Interviewer: The target is dUTP diphosphatase from Bacillales, with this sequence: MKVKKLHPDAVIPQYAKPGDSGFDLVAVEDVYMPAGETCKIPIGLAFEIPEGYEMQIRPRSGMTSKTKIRVQLGTIDSGYRGEVSVIADNIAKMASYYVHKGERIAQGVIAPVVKVEFEEVEELSTTERGSGGFGHTGY

The starting minibinder is: GYQPHLDLLKALGASLDEVFALSRRFARAVPDDAPDPGEVPVEEILSRMDAEDLAFYRALVRRVQ

In silico complex, binder last:
């Protein structure tokens, strides 16, 4: 997947281990995160996401378990060519968080996107599973 | 953890640049295998800092007091 540095300090993503579904997103600058605030953490990268795919921004389990920082799930469309930023909350009551340049703050996941056409209906079909309690017994 | 200590120094007049410089020095003194790095007491972190990092800390504290 093509990736462009928008800043000289941006880090090109890598999958850390074989079988990882996500690649690390790295803060391109220091970010001061006051207690209770939602902050934008720039990554300094832009991506050419293939048509039919999206990039999902997801939390890293290590950061979620070890800090009060909560990364918001993000969706980046295949047509977006702007800078990627991680949106995160500091849920601490009192303490600020100091995001360091070079810190792995989130992960990106590439996933296929299925589009559907919607048909409005008044009734839905029944299934054995969907009505197994009541519909199956004739209630 | 050391973040409340950074907040205190910032409130006493340390610049964000100085606070981030100290934050990086604190972070590298946190034990790599700590089960909860955010709960490591600042006193333990100070005891693990090398002489150069500790001198930076002491100079900053003296200046803002």
């Amino acid at each position: 997947m093509k990736v462009k540095k928008l800043h000289p300090d941006a880090v090109i993503p890598q999958y850390a281990k074989p079988g990882d579904s996500g690649f690390d997103l790295v803060a391109v600058e220091d970010v001061y995160m006051p207690a209770g605030e939602t902050c934008k953490i720039p990554i300094g990268l832009a991506f050419e996401i293939p048509e039919g795919y999206e990039m999902q921004i997801r939390p890293r389990s290590g950061m979620t378990s070890k800090t009060k920082i909560r990364v918001q799930l993000g969706t980046i469309d295949s047509g977006y060519r702007g800078e990627v930023s991680v949106i995160a909350d500091n849920i601490a009551k009192m303490a600020s968080y100091y995001v360091h340049k070079g810190e792995r703050i989130a992960q990106g996941v590439i996933a296929p996107v299925v589009k559907v056409e919607f048909e409005e209906v008044e009734e839905l079909s029944t299934t054995e599973r969907g009505s197994g309690g009541f519909g199956h017994t004739g209630y | 953890g050391y973040q409340p200590h950074l907040d205190l120094l910032k409130a006493l007049g340390a610049s964000l640049d100085e606070v981030f410089a100290l934050s990086r020095r604190f972070a590298r003194a946190v034990p790599d295998d700590a089960p909860d790095p955010g709960e490591v007491p600042v006193e333990e972190i100070l005891s693990r800092m090398d002489a150069e990092d500790l001198a930076f800390y002491r100079a900053l504290v003296r200046r803002v007091q």

Designer: Every structure and binding outcome here is a computed prediction, not a measurement.

Interviewer: The first step puts isoleucine in place of the binder's Leu6, which packs on target Tyr98, and threonine in place of Phe20, which contacts target Asp30, Val31, Tyr32, Tyr98 and His100. Is that an improvement?

Designer: No, it's a large predicted step backward, with no reliable pose. Small, polar threonine probably cannot cover the ring's patch, though either mutation could be responsible.

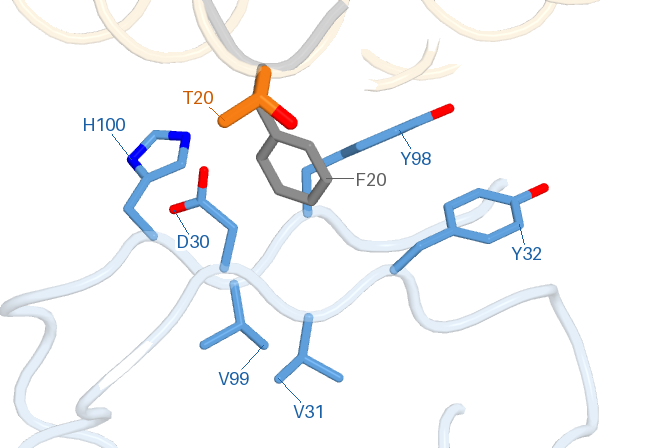
Threonine (orange) in place of Phe20 (gray), overlaid on the earlier pose, with target residues including Tyr32, Tyr98 and His100 in blue. The close-ups each come from a single predicted structure, whose polar contacts are dashed; the text goes by what most predictions agree on, which may be fewer bonds.

Interviewer: Would it hold more firmly with arginine in place of Ala27, which grazes target His100, and valine in place of Asp36, a loop residue without steady contact?

Designer: Yes, more firmly in the prediction, so both are carried forward. Arg27 packs on His100 and forms a salt bridge with target Glu103, while Val36 meets target Lys66. Arginine's reach and charge plausibly help, but the credit can't be divided.

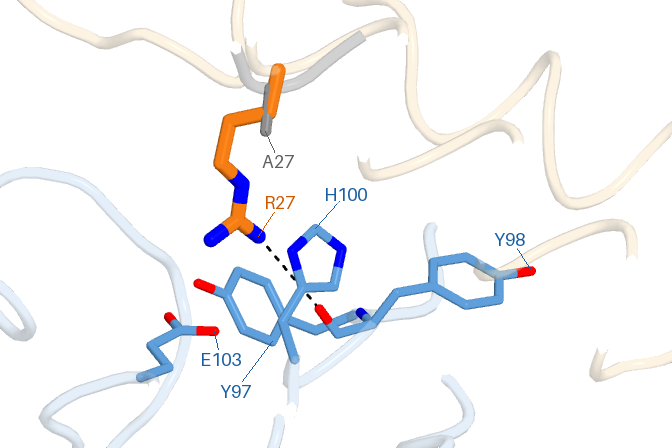
Arginine in place of Ala27, with target His100 and Glu103.

Interviewer: Is tyrosine in place of Phe20, in that patch around target Tyr32 and Tyr98, a neutral change?

Designer: No, it's predicted to be very detrimental, and the pose becomes uncertain. Only a hydroxyl is added, which suggests the site has no room or hydrogen-bond partner for it.

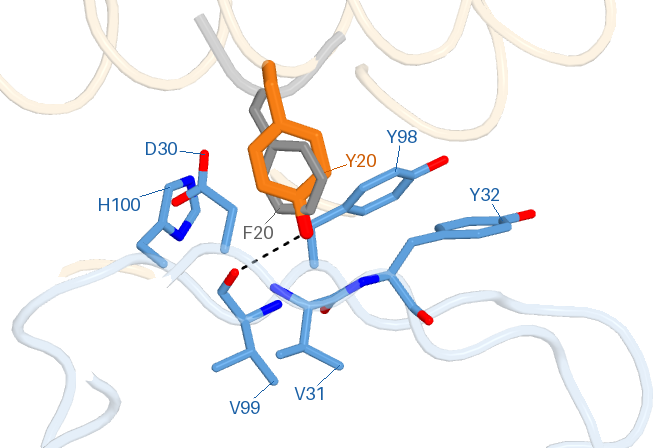
Tyrosine in place of Phe20, with target Tyr32, Tyr98 and His100.

Interviewer: Pro4, in the first helix, rests on target Ala95. Does methionine in its place leave affinity intact?

Designer: Predicted affinity actually increases, making this the best design so far. Met4 keeps Ala95 and reaches target Met94, probably burying more nonpolar surface with its longer, flexible chain.

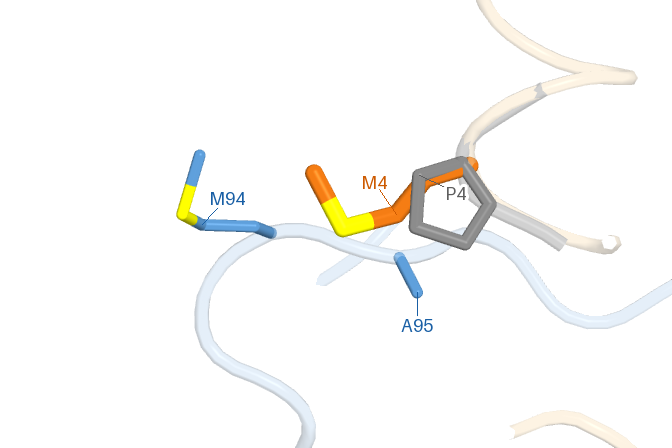
Methionine in place of Pro4, with target Met94 and Ala95.

Interviewer: Is it an improvement to have phenylalanine in place of Leu16, which packs on target Tyr32, and leucine in place of its patch-covering neighbor Phe20?

Designer: No, predicted binding falls sharply, and no dependable pose emerges. A ring at 16 apparently can't replace the one at 20, and might itself crowd Tyr32.

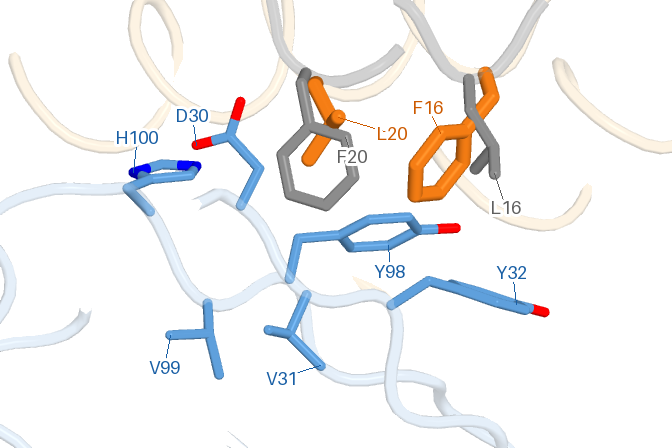
Leucine in place of Phe20 and phenylalanine in place of Leu16, with target Tyr32, Tyr98 and His100.

Interviewer: Would the grip be firmer with isoleucine in place of Phe20, on that same patch, and glutamine in place of Val36, now only brushing target Lys66?

Designer: No, the modelled grip is far weaker. Ile20 retains only target Asp30. Gln36 hydrogen-bonds to the backbone of target Ser65, and binder Ser23 gains contact with target Tyr98, but these seemingly can't offset the lost ring.

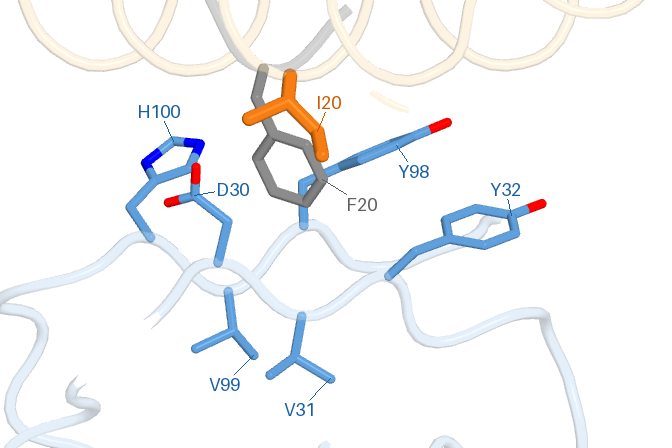
Isoleucine in place of Phe20, with target Asp30, Tyr32, Tyr98 and His100.

Interviewer: Take methionine in place of Phe26, which has no steady target contact, and glutamate in place of Pro37, which packs on target Lys66. Is that neutral?

Designer: Yes, about neutral as computed, and neither is kept. Met26 makes no steady contact either. Glu37 and binder Asp32 hydrogen-bond to Lys66 through their backbones, and Arg27 hydrogen-bonds to target His100. The new bonds may merely balance the lost packing.

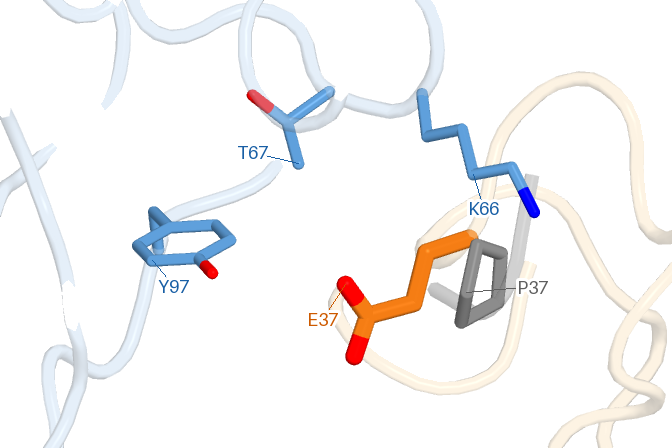
Glutamate in place of Pro37, with target Lys66, Thr67 and Tyr97.

Interviewer: Gln3 skims the target from Ala95 to Tyr98, and Val36 skims Lys66. Does affinity survive leucine in place of Gln3 and tyrosine in place of Val36?

Designer: It actually rises in the prediction, giving a new best design so far. Leu3 packs on Tyr98 and Tyr36 on Lys66. Leucine suits an aromatic face, and a ring can lie along lysine's hydrocarbon stem, so either may contribute.

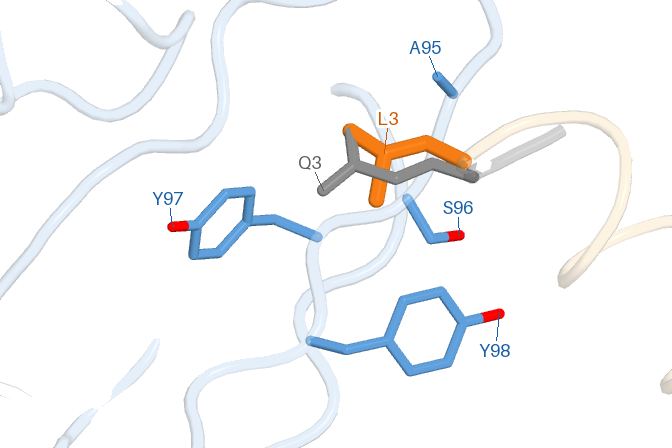
Leucine in place of Gln3, with target Ala95 through Tyr98.

Interviewer: Asp7 hydrogen-bonds to target Tyr98 and to both side chain and backbone of Ser96, and Leu16 packs on target Tyr32. Are glutamate in place of Asp7 and valine in place of Leu16 an improvement?

Designer: No, they're a major predicted setback. Glu7 still bonds to Ser96 and touches target Ala95, but loses Tyr98. Val16 stays on Tyr32, where binder Lys10 trades packing for a hydrogen bond, and Ser23 shifts its packing from target His100 to Tyr98. Glutamate may be too long to bridge as aspartate does, though valine could also cost something.

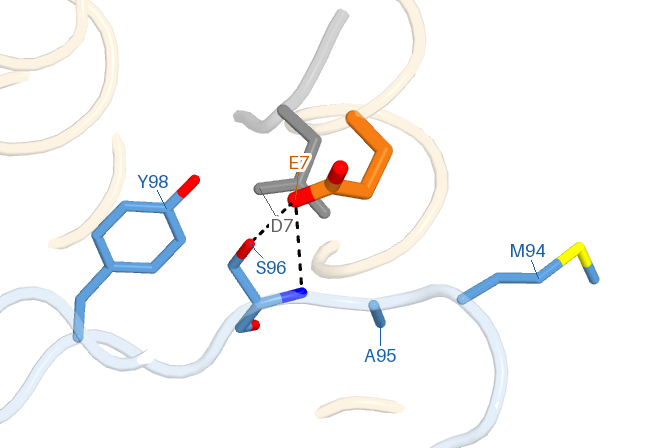
Glutamate in place of Asp7, with target Ala95, Ser96 and Tyr98.

Interviewer: Would it hold more tightly with tyrosine in place of Leu3, which sits on target Tyr98, and alanine in place of Pro35, which grazes target Ser65 and Lys66?

Designer: No, it's expected to hold much less tightly. Tyr3 packs on target Tyr97 as well as Tyr98, and Ala35 grazes as proline did. The contacts don't explain the loss.

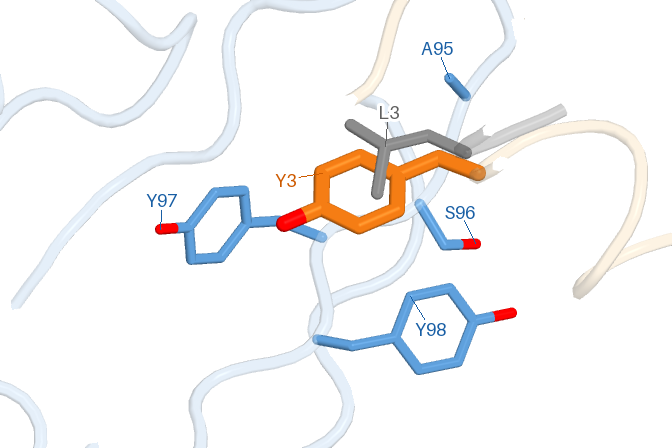
Tyrosine in place of Leu3, with target Tyr97 and Tyr98.

Interviewer: Arg24 forms a salt bridge with target Asp30 and packs on His100. Is glycine in its place neutral?

Designer: No, it's detrimental in the model. The salt bridge disappears, Gly24 hardly reaches His100, and binder Ser23 stops packing there too. Glycine may also loosen the second helix.

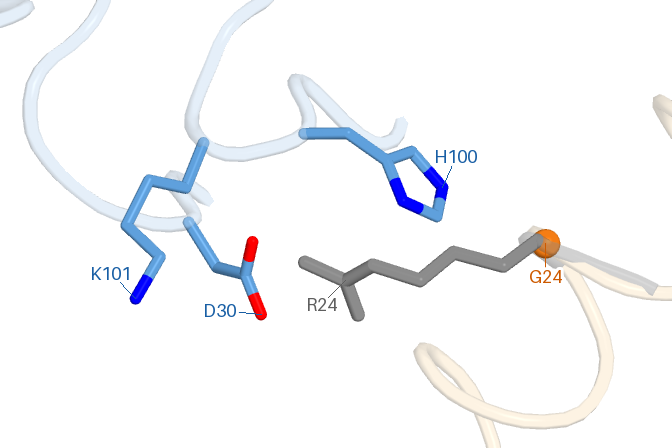
Glycine in place of Arg24, with target Asp30 and His100.

Interviewer: Does threonine in place of Leu3, against target Tyr98, preserve affinity?

Designer: No, computed affinity drops. Thr3 only brushes target Ala95, Ser96 and Tyr98, and binder Asp7 loses its packing on Ser96. Threonine is probably too short and polar to cover the ring.

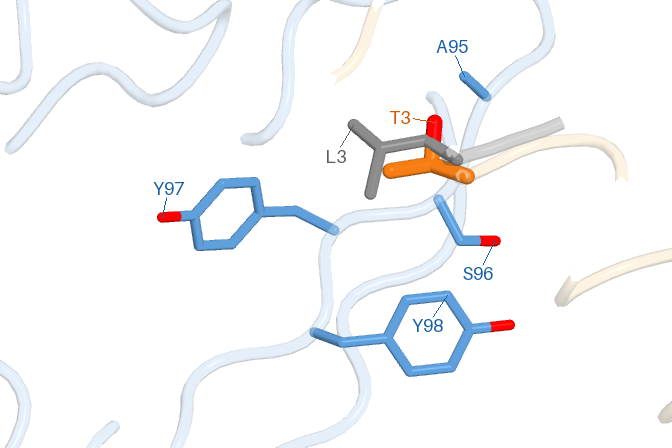
Threonine in place of Leu3, with target Ala95, Ser96 and Tyr98.

Interviewer: Ser23 hydrogen-bonds to and packs on target His100. Arg27 packs there too, pairs with Glu103 and now bonds to Tyr98's backbone. Do valine in place of Ser23 and glutamine in place of Arg27 improve things?

Designer: No, the prediction is far worse. Val23 packs on Tyr98 instead, and Gln27 makes only a hydrogen bond to His100. Losing both the hydroxyl and the charge likely dismantles this polar network.

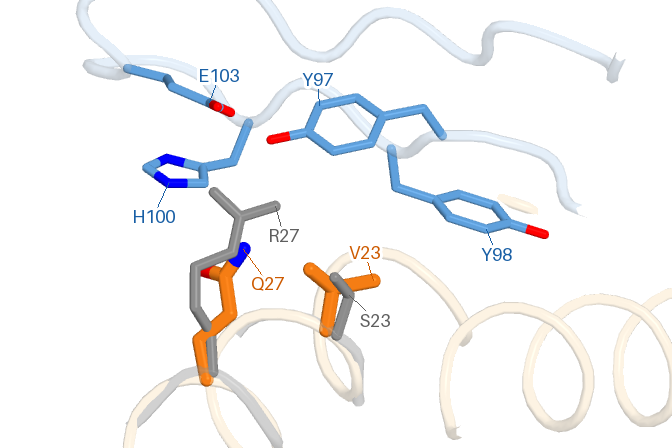
Glutamine in place of Arg27 and valine in place of Ser23, with target Tyr98, His100 and Glu103.

Interviewer: Would binding be firmer with phenylalanine in place of Leu6, on target Tyr98, and methionine in place of Phe20, on the patch from Asp30 to His100?

Designer: No, it's predicted to be much weaker. Phe6 keeps Tyr98, and Met20 keeps everything except target Val31. Binder Ser23 gains Tyr98, while Asp7 stops packing on target Ser96. A flexible chain may fill the patch less well than a flat ring, but Phe6 could share the blame.

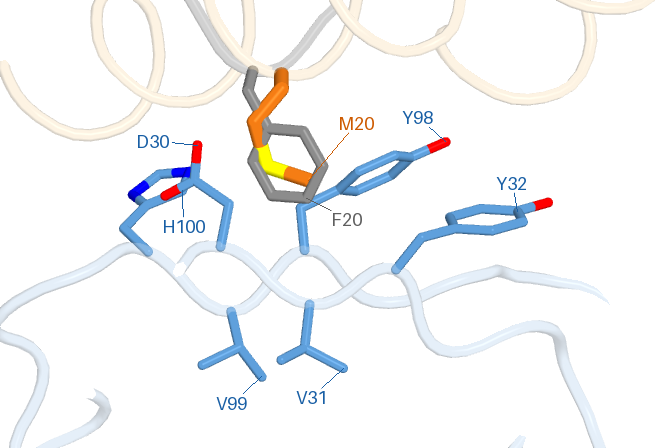
Methionine in place of Phe20, with target Val31, Tyr32, Tyr98 and His100.

Interviewer: Is lysine in place of Leu3, the residue lying on target Tyr98, a neutral swap?

Designer: No, the computed penalty is large. Lys3 packs on target Tyr97 and leaves Tyr98, presumably because a charged chain is a poor substitute for leucine's compact, nonpolar surface.

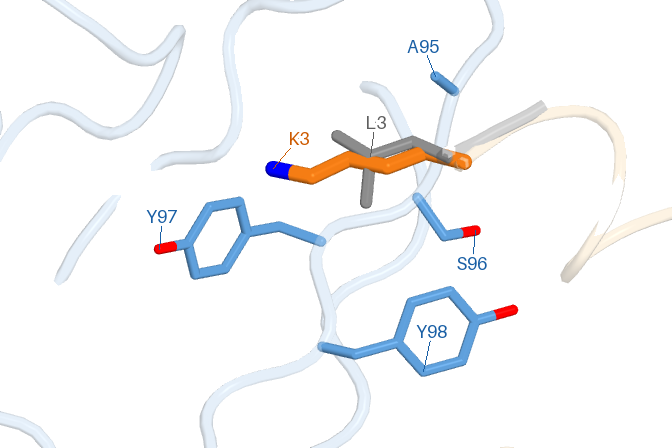
Lysine in place of Leu3, with target Tyr97 and Tyr98.

Interviewer: Does affinity hold with aspartate in place of Leu6, which contacts target Tyr98, and tryptophan in place of Pro35, at the fringe of Ser65 and Lys66?

Designer: No, predicted affinity plunges and the pose shifts. Asp6 bonds to target Ser96 and Met94's backbone, while Trp35 only grazes Lys66. Binder Gly1 and Tyr2 gain backbone hydrogen bonds, but Leu3 leaves Tyr98 for Ala95, and Met4 loses Met94 and Ala95. A charge at a nonpolar contact plausibly displaces the helix, though tryptophan's part is unresolved.

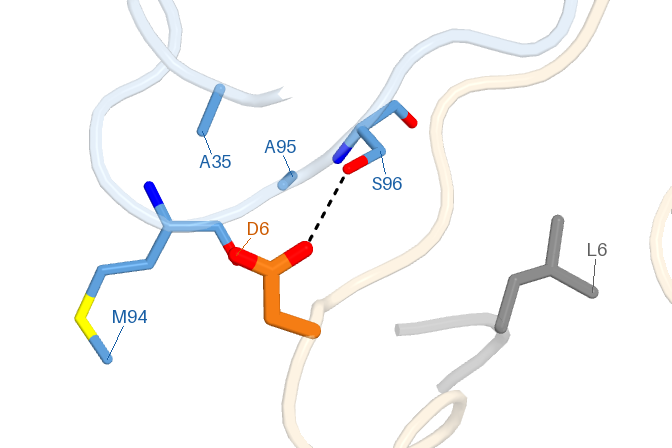
Aspartate in place of Leu6, with the old binder overlaid on the new pose, beside target Met94, Ala95 and Ser96.

Interviewer: Leu3 and Val19 both pack on target Tyr98. Is lysine in place of Leu3 an improvement when paired with isoleucine in place of Val19?

Designer: No, it's a big step backward in the model. Lys3 again moves to target Tyr97, while Ile19 stays on Tyr98. Lysine alone incurs a large loss, so this says little about isoleucine.

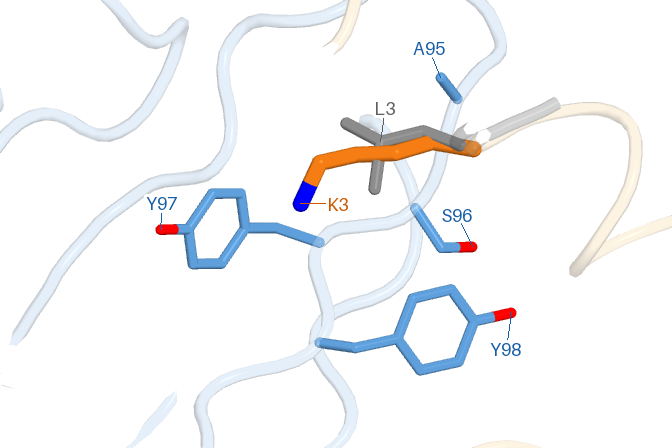
Lysine in place of Leu3, with target Ala95 through Tyr98.

Interviewer: Would glutamate in place of Pro35, which lightly touches target Ser65 and Lys66, give a firmer hold?

Designer: No, the predicted hold is about the same, and the mutation isn't kept. Glu35 touches both just as lightly, with no salt bridge, so it probably faces mostly solvent.

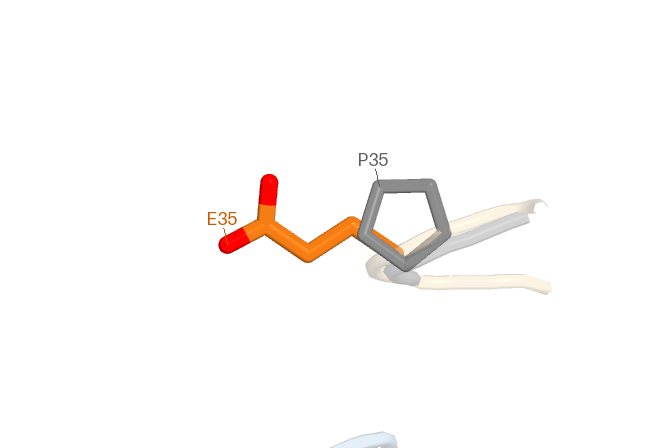
Glutamate in place of Pro35, with no target residue near enough to be drawn.

Interviewer: Which design is best overall?

Designer: The one from the eighth step, carrying Leu3, Met4, Arg27 and Tyr36. It has a confidently modelled interface and is predicted to bind far better than the start. Its sequence is: GYLMHLDLLKALGASLDEVFALSRRFRRAVPDDAPYPGEVPVEEILSRMDAEDLAFYRALVRRVQ

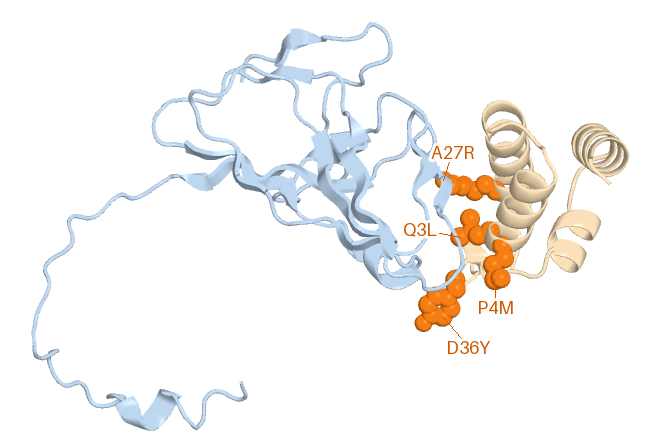
The final complex, with the target pale blue, the binder pale orange and side chains that differ from the start as orange spheres.

Interviewer: So what does this target want from a binder?

Designer: The predictions favor nonpolar cover around target Tyr98 and Tyr32, centered on binder Phe20. Every variant replacing that residue fares far worse, although only tyrosine is tried alone. Leu3, Leu6 and Val19 also cover Tyr98, Lys10 and Leu16 lie on Tyr32, and Met4 extends the packing to target Met94.

Around that, they favor polar side chains of matching reach: Asp7 for target Ser96 and Tyr98, Ser23 for His100, Arg24 for Asp30 and Arg27 for Glu103. In the binder's loop, Tyr36 and Pro37 pack on target Lys66, while positions 35 and 37 appear to tolerate glutamate.

They argue against replacing Phe20, putting short polar or charged residues at 3, or stripping the side chain from 24. Less certainly, since these come in pairs, they disfavor a charge at 6, a longer acid at 7, and giving up Ser23 and Arg27.